Tuning an antibody Fv against a bacterial mRNA interferase

The target was a bacterial mRNA interferase: MVLSKMLNKGDICLVNFNPAKKDEIGKLRPAIILSDNQDSTIFATVVVVPLSSLVIEDNQPYRYFISKRQALEKDSDACIYEIRSLSKSRVGDKIGSVTSSELEDIRQALCDLL

The starting antibody Fv was: VH: EVQLVQSGAEVKKPGASVKVSCKASGYTFTEYDMHWVRQAPGQGLEWIGYIDIDFVFITYRRKFQGRVTMTADTSTSTVYMELSSLRSEDTAVYYCAREIRYDEDEPPDDYWGQGTLVTVSS VL: DVQVTQSPSSLSASVGDRVTITCRSSQSIPENDGITLLSWYLHKPGKAPQLLIYEISNRFSGVPDRFSGSGSGTDFTLTISSLQPEDFATYYCQQDLMFRWTFGQGTKVEIK

Predicted starting complex, target first:
């Protein structure tokens, strides 16, 4: 049995996006944990938004700027359009976190996209 | 044509450092990460670590933490592995290997450098 | 963390023999959307390692049908159904867990 890691909303973690189709995000990438469930024994999946080191100015609500911090060594964009649910087994080490203000901005960007 | 071409053999004294290069060609350098693996004489394959070219984050096998540094130069499509405080047991052939991409639609590819012999002797 | 133990460490066999090599992981390999990243590599002196089998049982491009992989959970097997002279090599199982690689100790196959 593999014990699930404790995942907190707003954590930036390394996430395995493989396998991926050609036009999907793939590889191991930083991603923001958006799921607010705390009981990993009930839910096997988590909602994430991947980061990209390609930073595009003025592309809201599709992308949201995340400055480098902790172990995230490059300024990045949160790719709102690439939001997805995936298995918690795909989530690796925590490398940083977003603030509650940033988290609220990301939620708003997602709502604006929908 | 995907190619990974490594720097030539090196002879070093204990306590020195060695920096092995791996020049990539034939693909978009930032799309694939790079692993480093070594084989000491009479021993098996040993994973050293991995570097994400795009984000420049790195994972090392714990055994090498503190002695190994991996870097990448996107302008020359080259990955480097530097091992410091060399000991005789670091004598090995060092390989770079491109991360295998597991795609639902395509079988994987398998690309390794030719290997770089590093000899540590007094 | 994860340890991968391979056996036997060496074996000697004749052309035409069936050869079986086993690989055991210290913990169950997590599936990634139903995909278990357990591979087998062939390594000959003076050459880089070569992928033989990926995802437990899939033959890599150009690998002859005599090579097969099987297994689940913590136990995996590489089988060579009819050993050929060119199969003299050292074979490694390899686990990929979140881009961290772990190799077995290797099995040297010698042709009598």

H: and L: mark heavy and light chain residues, numbered sequentially along each chain, and target residues have no prefix. All structures and binding effects here were computed, and none was tested experimentally.

The site combined hydrophobic residues, including L14, L28, P30, L51 and L72, with loops rich in lysine. At the start, H:F55 and H:F57 in CDR-H2 covered the hydrophobic part, while acidic side chains paired with K21, K27, R29 and R90. Each design was compared with its parent, the best design up to that point.

Design 1 made the swap H:D52M, which was predicted to benefit binding. The aspartate had formed a salt bridge with K27, whereas methionine lay against L28. H:D54 took over K27, giving up R29, S53 and K74. The binder probably profited from adding hydrophobic contact while keeping the lysine paired, and this became the parent.

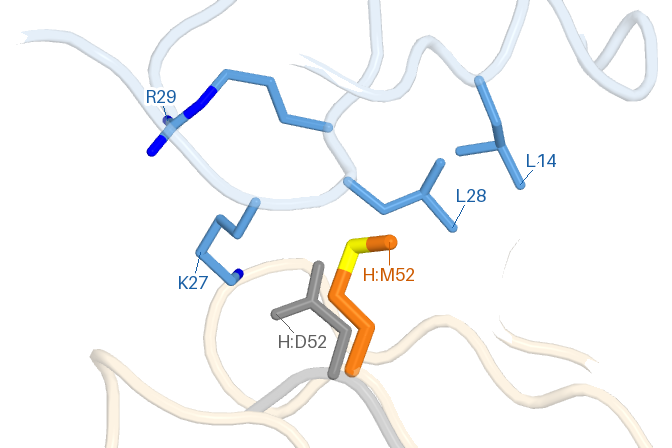
H:D52M, with the old side chain in gray, the new one in orange, and target residues L14, K27, L28 and R29 in blue. Only one of the repeated predictions is pictured each time, with dashes for its possible hydrogen bonds; some don't hold up in repeat predictions, and the text doesn't count them.

Design 2 combined H:F57Y with L:R100K and was likely, by prediction, to bind better than the parent. Tyrosine kept the ring's contacts with L14 and I95 and added a hydrogen bond to D93. L:K100 just reached D93, where the arginine had no lasting contact. Either swap could have helped, and both were carried forward.

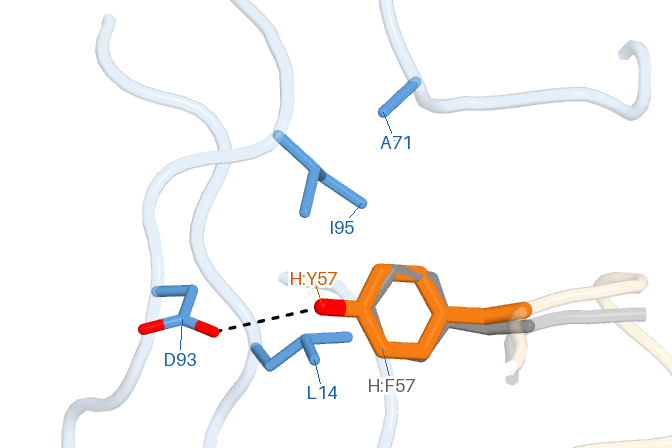
H:F57Y beside target residues L14, A71, D93 and I95.

With H:Y57V and L:N32Q swapped in, design 3 was expected to bind much like the parent. Valine lost the bond to D93 but touched L72 as well as L14 and I95. The light chain swap traded contact with R90 for a hydrogen bond to N16. Gains and losses may have balanced, and the parent stayed.

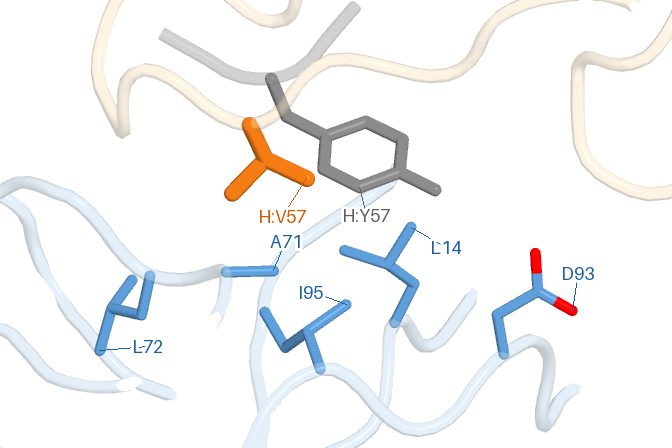
H:Y57V among target residues L14, L72, D93 and I95.

Design 4, carrying L:I35S and L:F99S, gave a predicted affinity gain. The small serines gave up the isoleucine's contact with P19 and nearly all of the phenylalanine's with K27 and L28. Meanwhile, L:M98 settled against L28 and L:K100 formed a salt bridge with D93. Removing bulk may have let CDR-L3 sit better, and this became the parent.

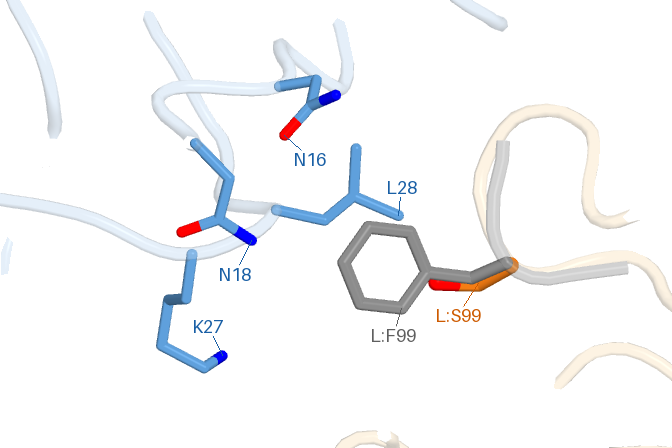
L:F99S with target residues N16, N18, K27 and L28.

As far as predicted binding went, H:F55H with L:N32Q in design 5 was severely detrimental. H:F55 had nestled among P30, L51, S52, S53 and L72, and the smaller, more polar histidine lost both leucines. Neither L:N32 nor L:Q32 held a stable contact, so lost hydrophobic packing seemed the likelier cause. Both swaps were dropped.

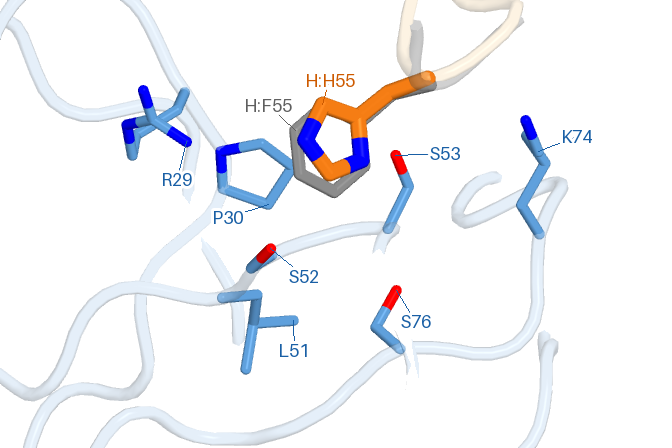
H:F55H near target residues P30, L51, S52 and S53.

Design 6 paired H:F55M with H:E104S and was modelled as detrimental relative to the parent. Methionine left the phenylalanine's pocket and rested on K74. Serine kept P19 but lost the glutamate's contact with K21 and its backbone hydrogen bond with A20, while H:D54 let go of K27. Either swap could have been responsible, and neither was kept.

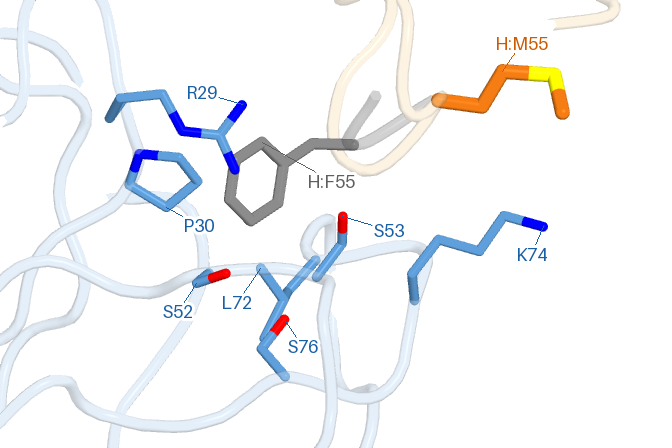
H:F55M with target residues P30, S52, S53, L72 and K74.

Swapping in H:R101L and L:S99I made design 7 a much weaker predicted binder. H:R101 had rested against N18, but leucine met K27 instead, and the isoleucine pressed more fully on L28 than serine had. K27 also switched partners from H:D54 to H:E99. Losing the arginine or crowding CDR-L3 may have been costly, and the parent stood.

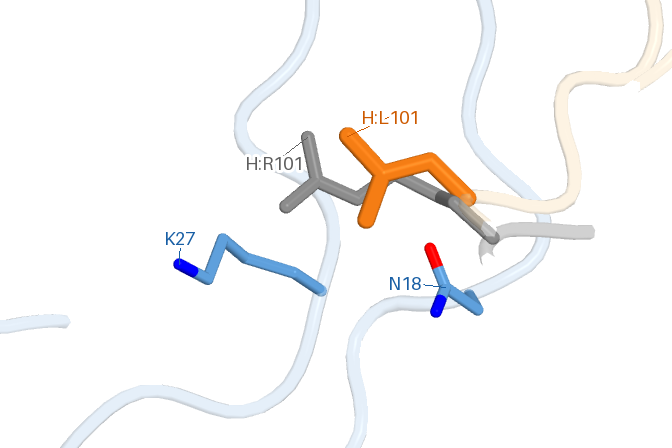
H:R101L with target residues N18 and K27.

Design 8, with H:V56G and L:S99F, showed a predicted affinity loss and was set aside. Glycine only grazed E73 and K74, where valine had leaned on K74. The restored phenylalanine regained L28 as L:M98 lost it. This suggested competition for L28, although glycine could also have loosened CDR-H2.

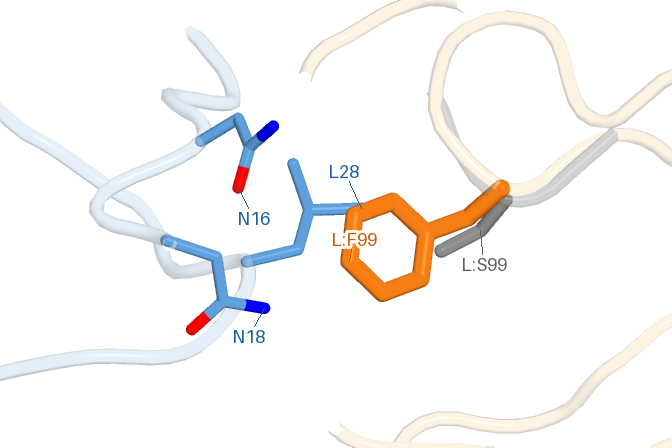
L:S99F beside target residues N16, N18 and L28.

For binding the target, H:I58T in design 9 was computed to be neutral. Neither side chain made a lasting target contact, which probably explained why this CDR-H2 position accepted a more polar residue. The parent kept its isoleucine.

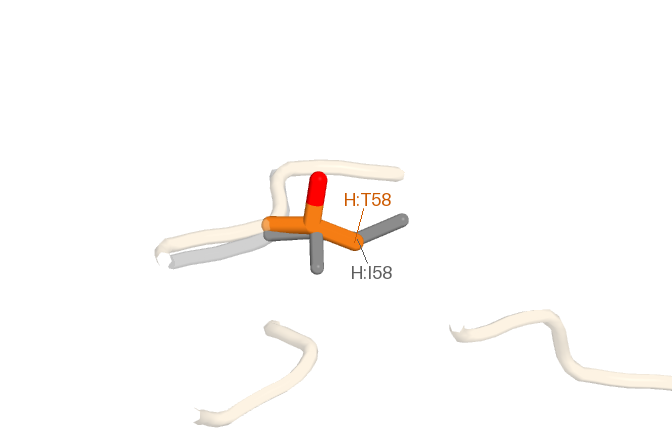
H:I58T, with no target residue near enough to be drawn.

Design 10 carried H:Y57F and L:M98L, together predicted to be neutral relative to the parent. Phenylalanine covered L14 and I95 just as tyrosine did, and in this parent the hydroxyl had no steady bond to D93 to lose. Leucine kept R90 but gave up N16 and L28, suggesting that those methionine contacts were dispensable. The parent was unchanged.

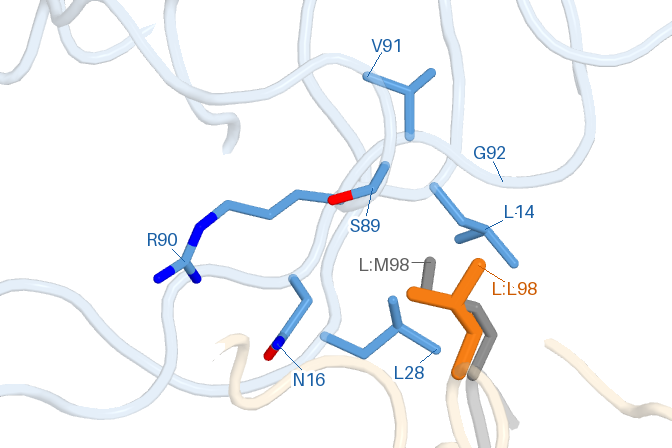
L:M98L among target residues L14, N16, L28 and R90.

With H:F55Q and H:D103K, design 11 ended up a weaker binder in the prediction and was discarded. Polar glutamine abandoned the pocket and merely brushed E73 and K74, while H:D54 shifted from K27 to R29. H:D103 and its lysine replacement both only skimmed the loop around A20, so the missing ring was the stronger suspect.

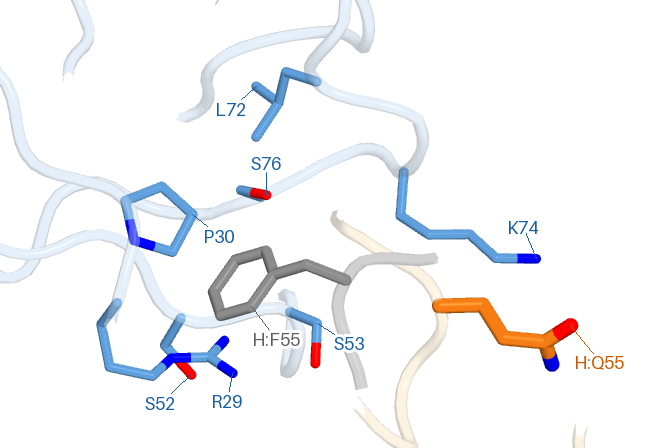
H:F55Q near target residues R29, P30, L72 and K74.

Design 12, combining H:R101L and L:D33E, brought a loss in predicted affinity. Leucine again contacted K27 in place of the arginine's N18, and neither acidic residue in CDR-L1 engaged the target steadily. This pointed to a role for H:R101 without isolating it. Neither swap was retained.

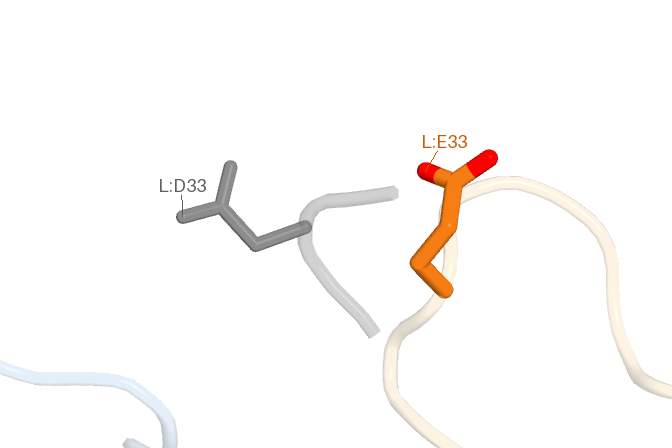
L:D33E, with the old binder laid onto the new pose and no target residue close enough to draw.

In terms of modelled binding, H:E104D in design 13 was neutral. The shorter acid stayed against K21 but lost P19 and the backbone bond with A20. A new salt bridge from H:D105 to K21 may have compensated. The parent kept glutamate.

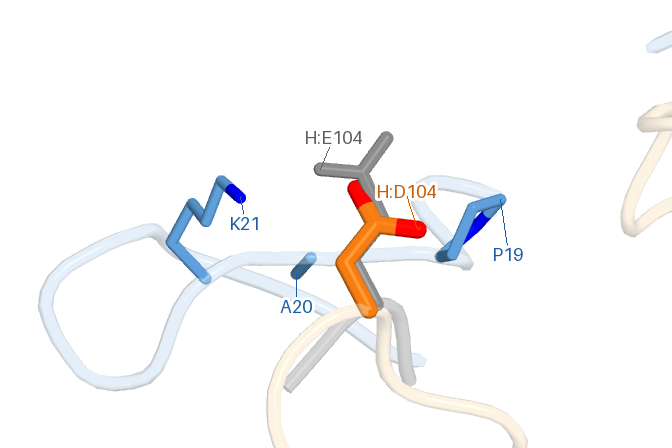
H:E104D beside target residues P19, A20 and K21.

Design 14 joined H:D54N to H:E104D and was expected to bind less well than the parent. H:D104 held A20 through the backbone and formed a salt bridge with K21. Uncharged asparagine, however, only brushed K27, S53 and K74, and K27 lost its salt bridges to both H:D54 and H:D33. Since H:E104D alone had been neutral, removing the charge at H:D54 was the likely cause. The pair was dropped.

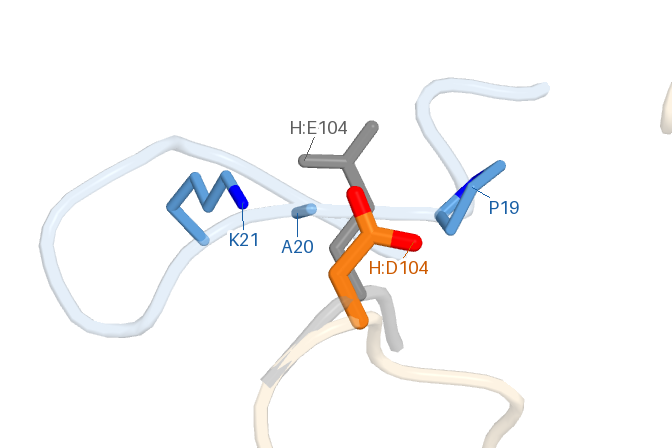
H:E104D in design 14, with target residues P19, A20 and K21.

Swapping in H:D105Y left design 15 a weaker predicted binder, so the parent stayed. Aspartate had hydrogen bonded to the backbone of K22. Tyrosine found no stable partner, and neighboring H:E104 slipped off P19. A small acid apparently suited this basic loop better than a bulky ring.

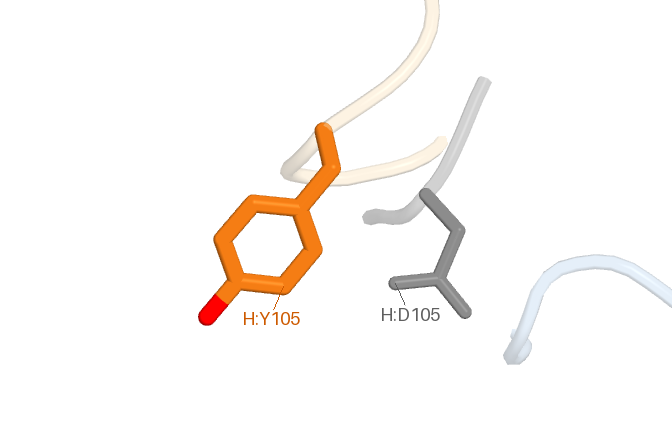
H:D105Y, with the old binder overlaid on the new pose and no target residue within drawing range.

Design 16, with H:Y57F and H:R101Y, lost predicted affinity and was not kept. Phenylalanine preserved the contacts with L14 and I95, whereas H:Y101 exchanged the arginine's N18 for K27, and H:D33 lost its salt bridge to that lysine. Because H:Y57F had been tolerated in design 10, replacing the arginine was the more plausible cause.

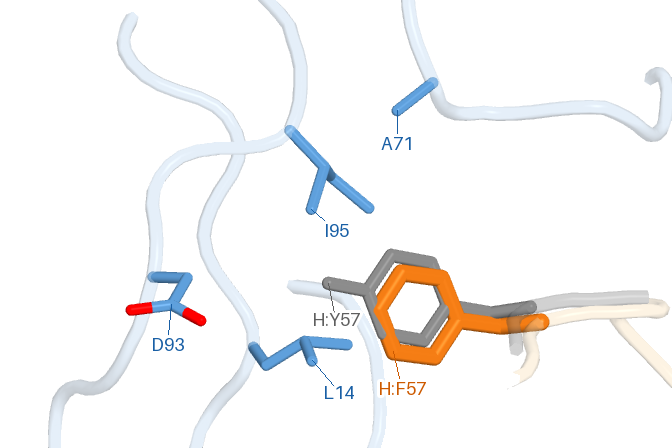
H:Y57F with target residues L14, A71, D93 and I95.

As for design 17, H:F55Q alone was predicted to be detrimental to binding. Glutamine surrendered the ring's contacts with P30, L51, S52, S53 and L72 for a light touch on E73 and K74. H:M52 reached R29 and P30, and H:D54 moved from K27 to R29, but these adjustments evidently could not replace the phenylalanine.

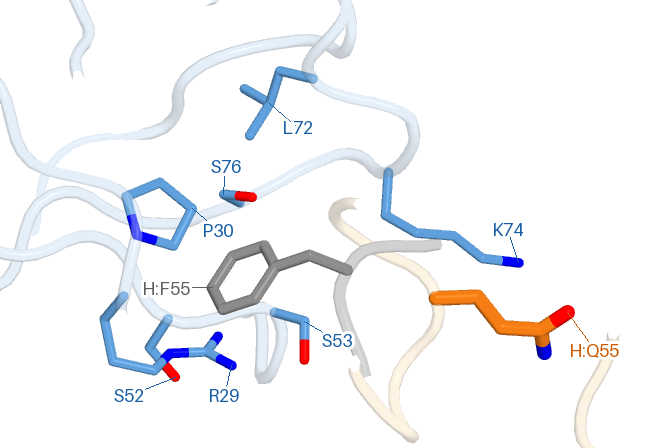
H:F55Q in design 17, near target residues R29, P30, S53, L72 and K74.

The best overall was design 4, which carried H:D52M, H:F57Y, L:I35S, L:F99S and L:R100K. It was predicted to bind far better than the start, with moderate confidence in its modelled interface.

Its sequence was: VH: EVQLVQSGAEVKKPGASVKVSCKASGYTFTEYDMHWVRQAPGQGLEWIGYIMIDFVYITYRRKFQGRVTMTADTSTSTVYMELSSLRSEDTAVYYCAREIRYDEDEPPDDYWGQGTLVTVSS VL: DVQVTQSPSSLSASVGDRVTITCRSSQSIPENDGSTLLSWYLHKPGKAPQLLIYEISNRFSGVPDRFSGSGSGTDFTLTISSLQPEDFATYYCQQDLMSKWTFGQGTKVEIK

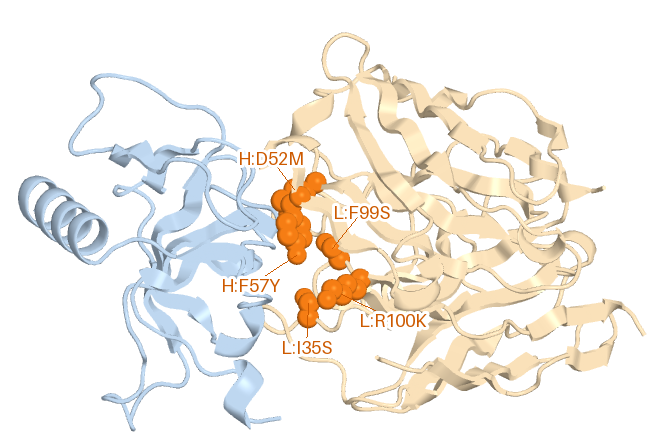
The whole final complex, with the target in pale blue, the binder in pale orange, and side chains that differ from the start as orange spheres.

For this target, the predictions favored a hydrophobic CDR-H2, with phenylalanine at H:55 in the pocket lined by P30, L51 and L72, and methionine at H:52 against L28. At H:57, tyrosine, phenylalanine and valine all covered L14 and I95 in designs that held their ground. Around that center, they favored an acid at H:54 joining H:D33 on K27, arginine at H:101 beside N18, either acid at H:104 near K21, and aspartate at H:105 by the K22 backbone. The light chain did best with serines at L:35 and L:99 and lysine at L:100 facing D93, although the evidence for these, as for H:R101, came from paired swaps. The changes to avoid were replacing H:F55 with polar or flexible residues, removing the acids at H:54 or H:105, and probably putting hydrophobic bulk at H:101 or L:99.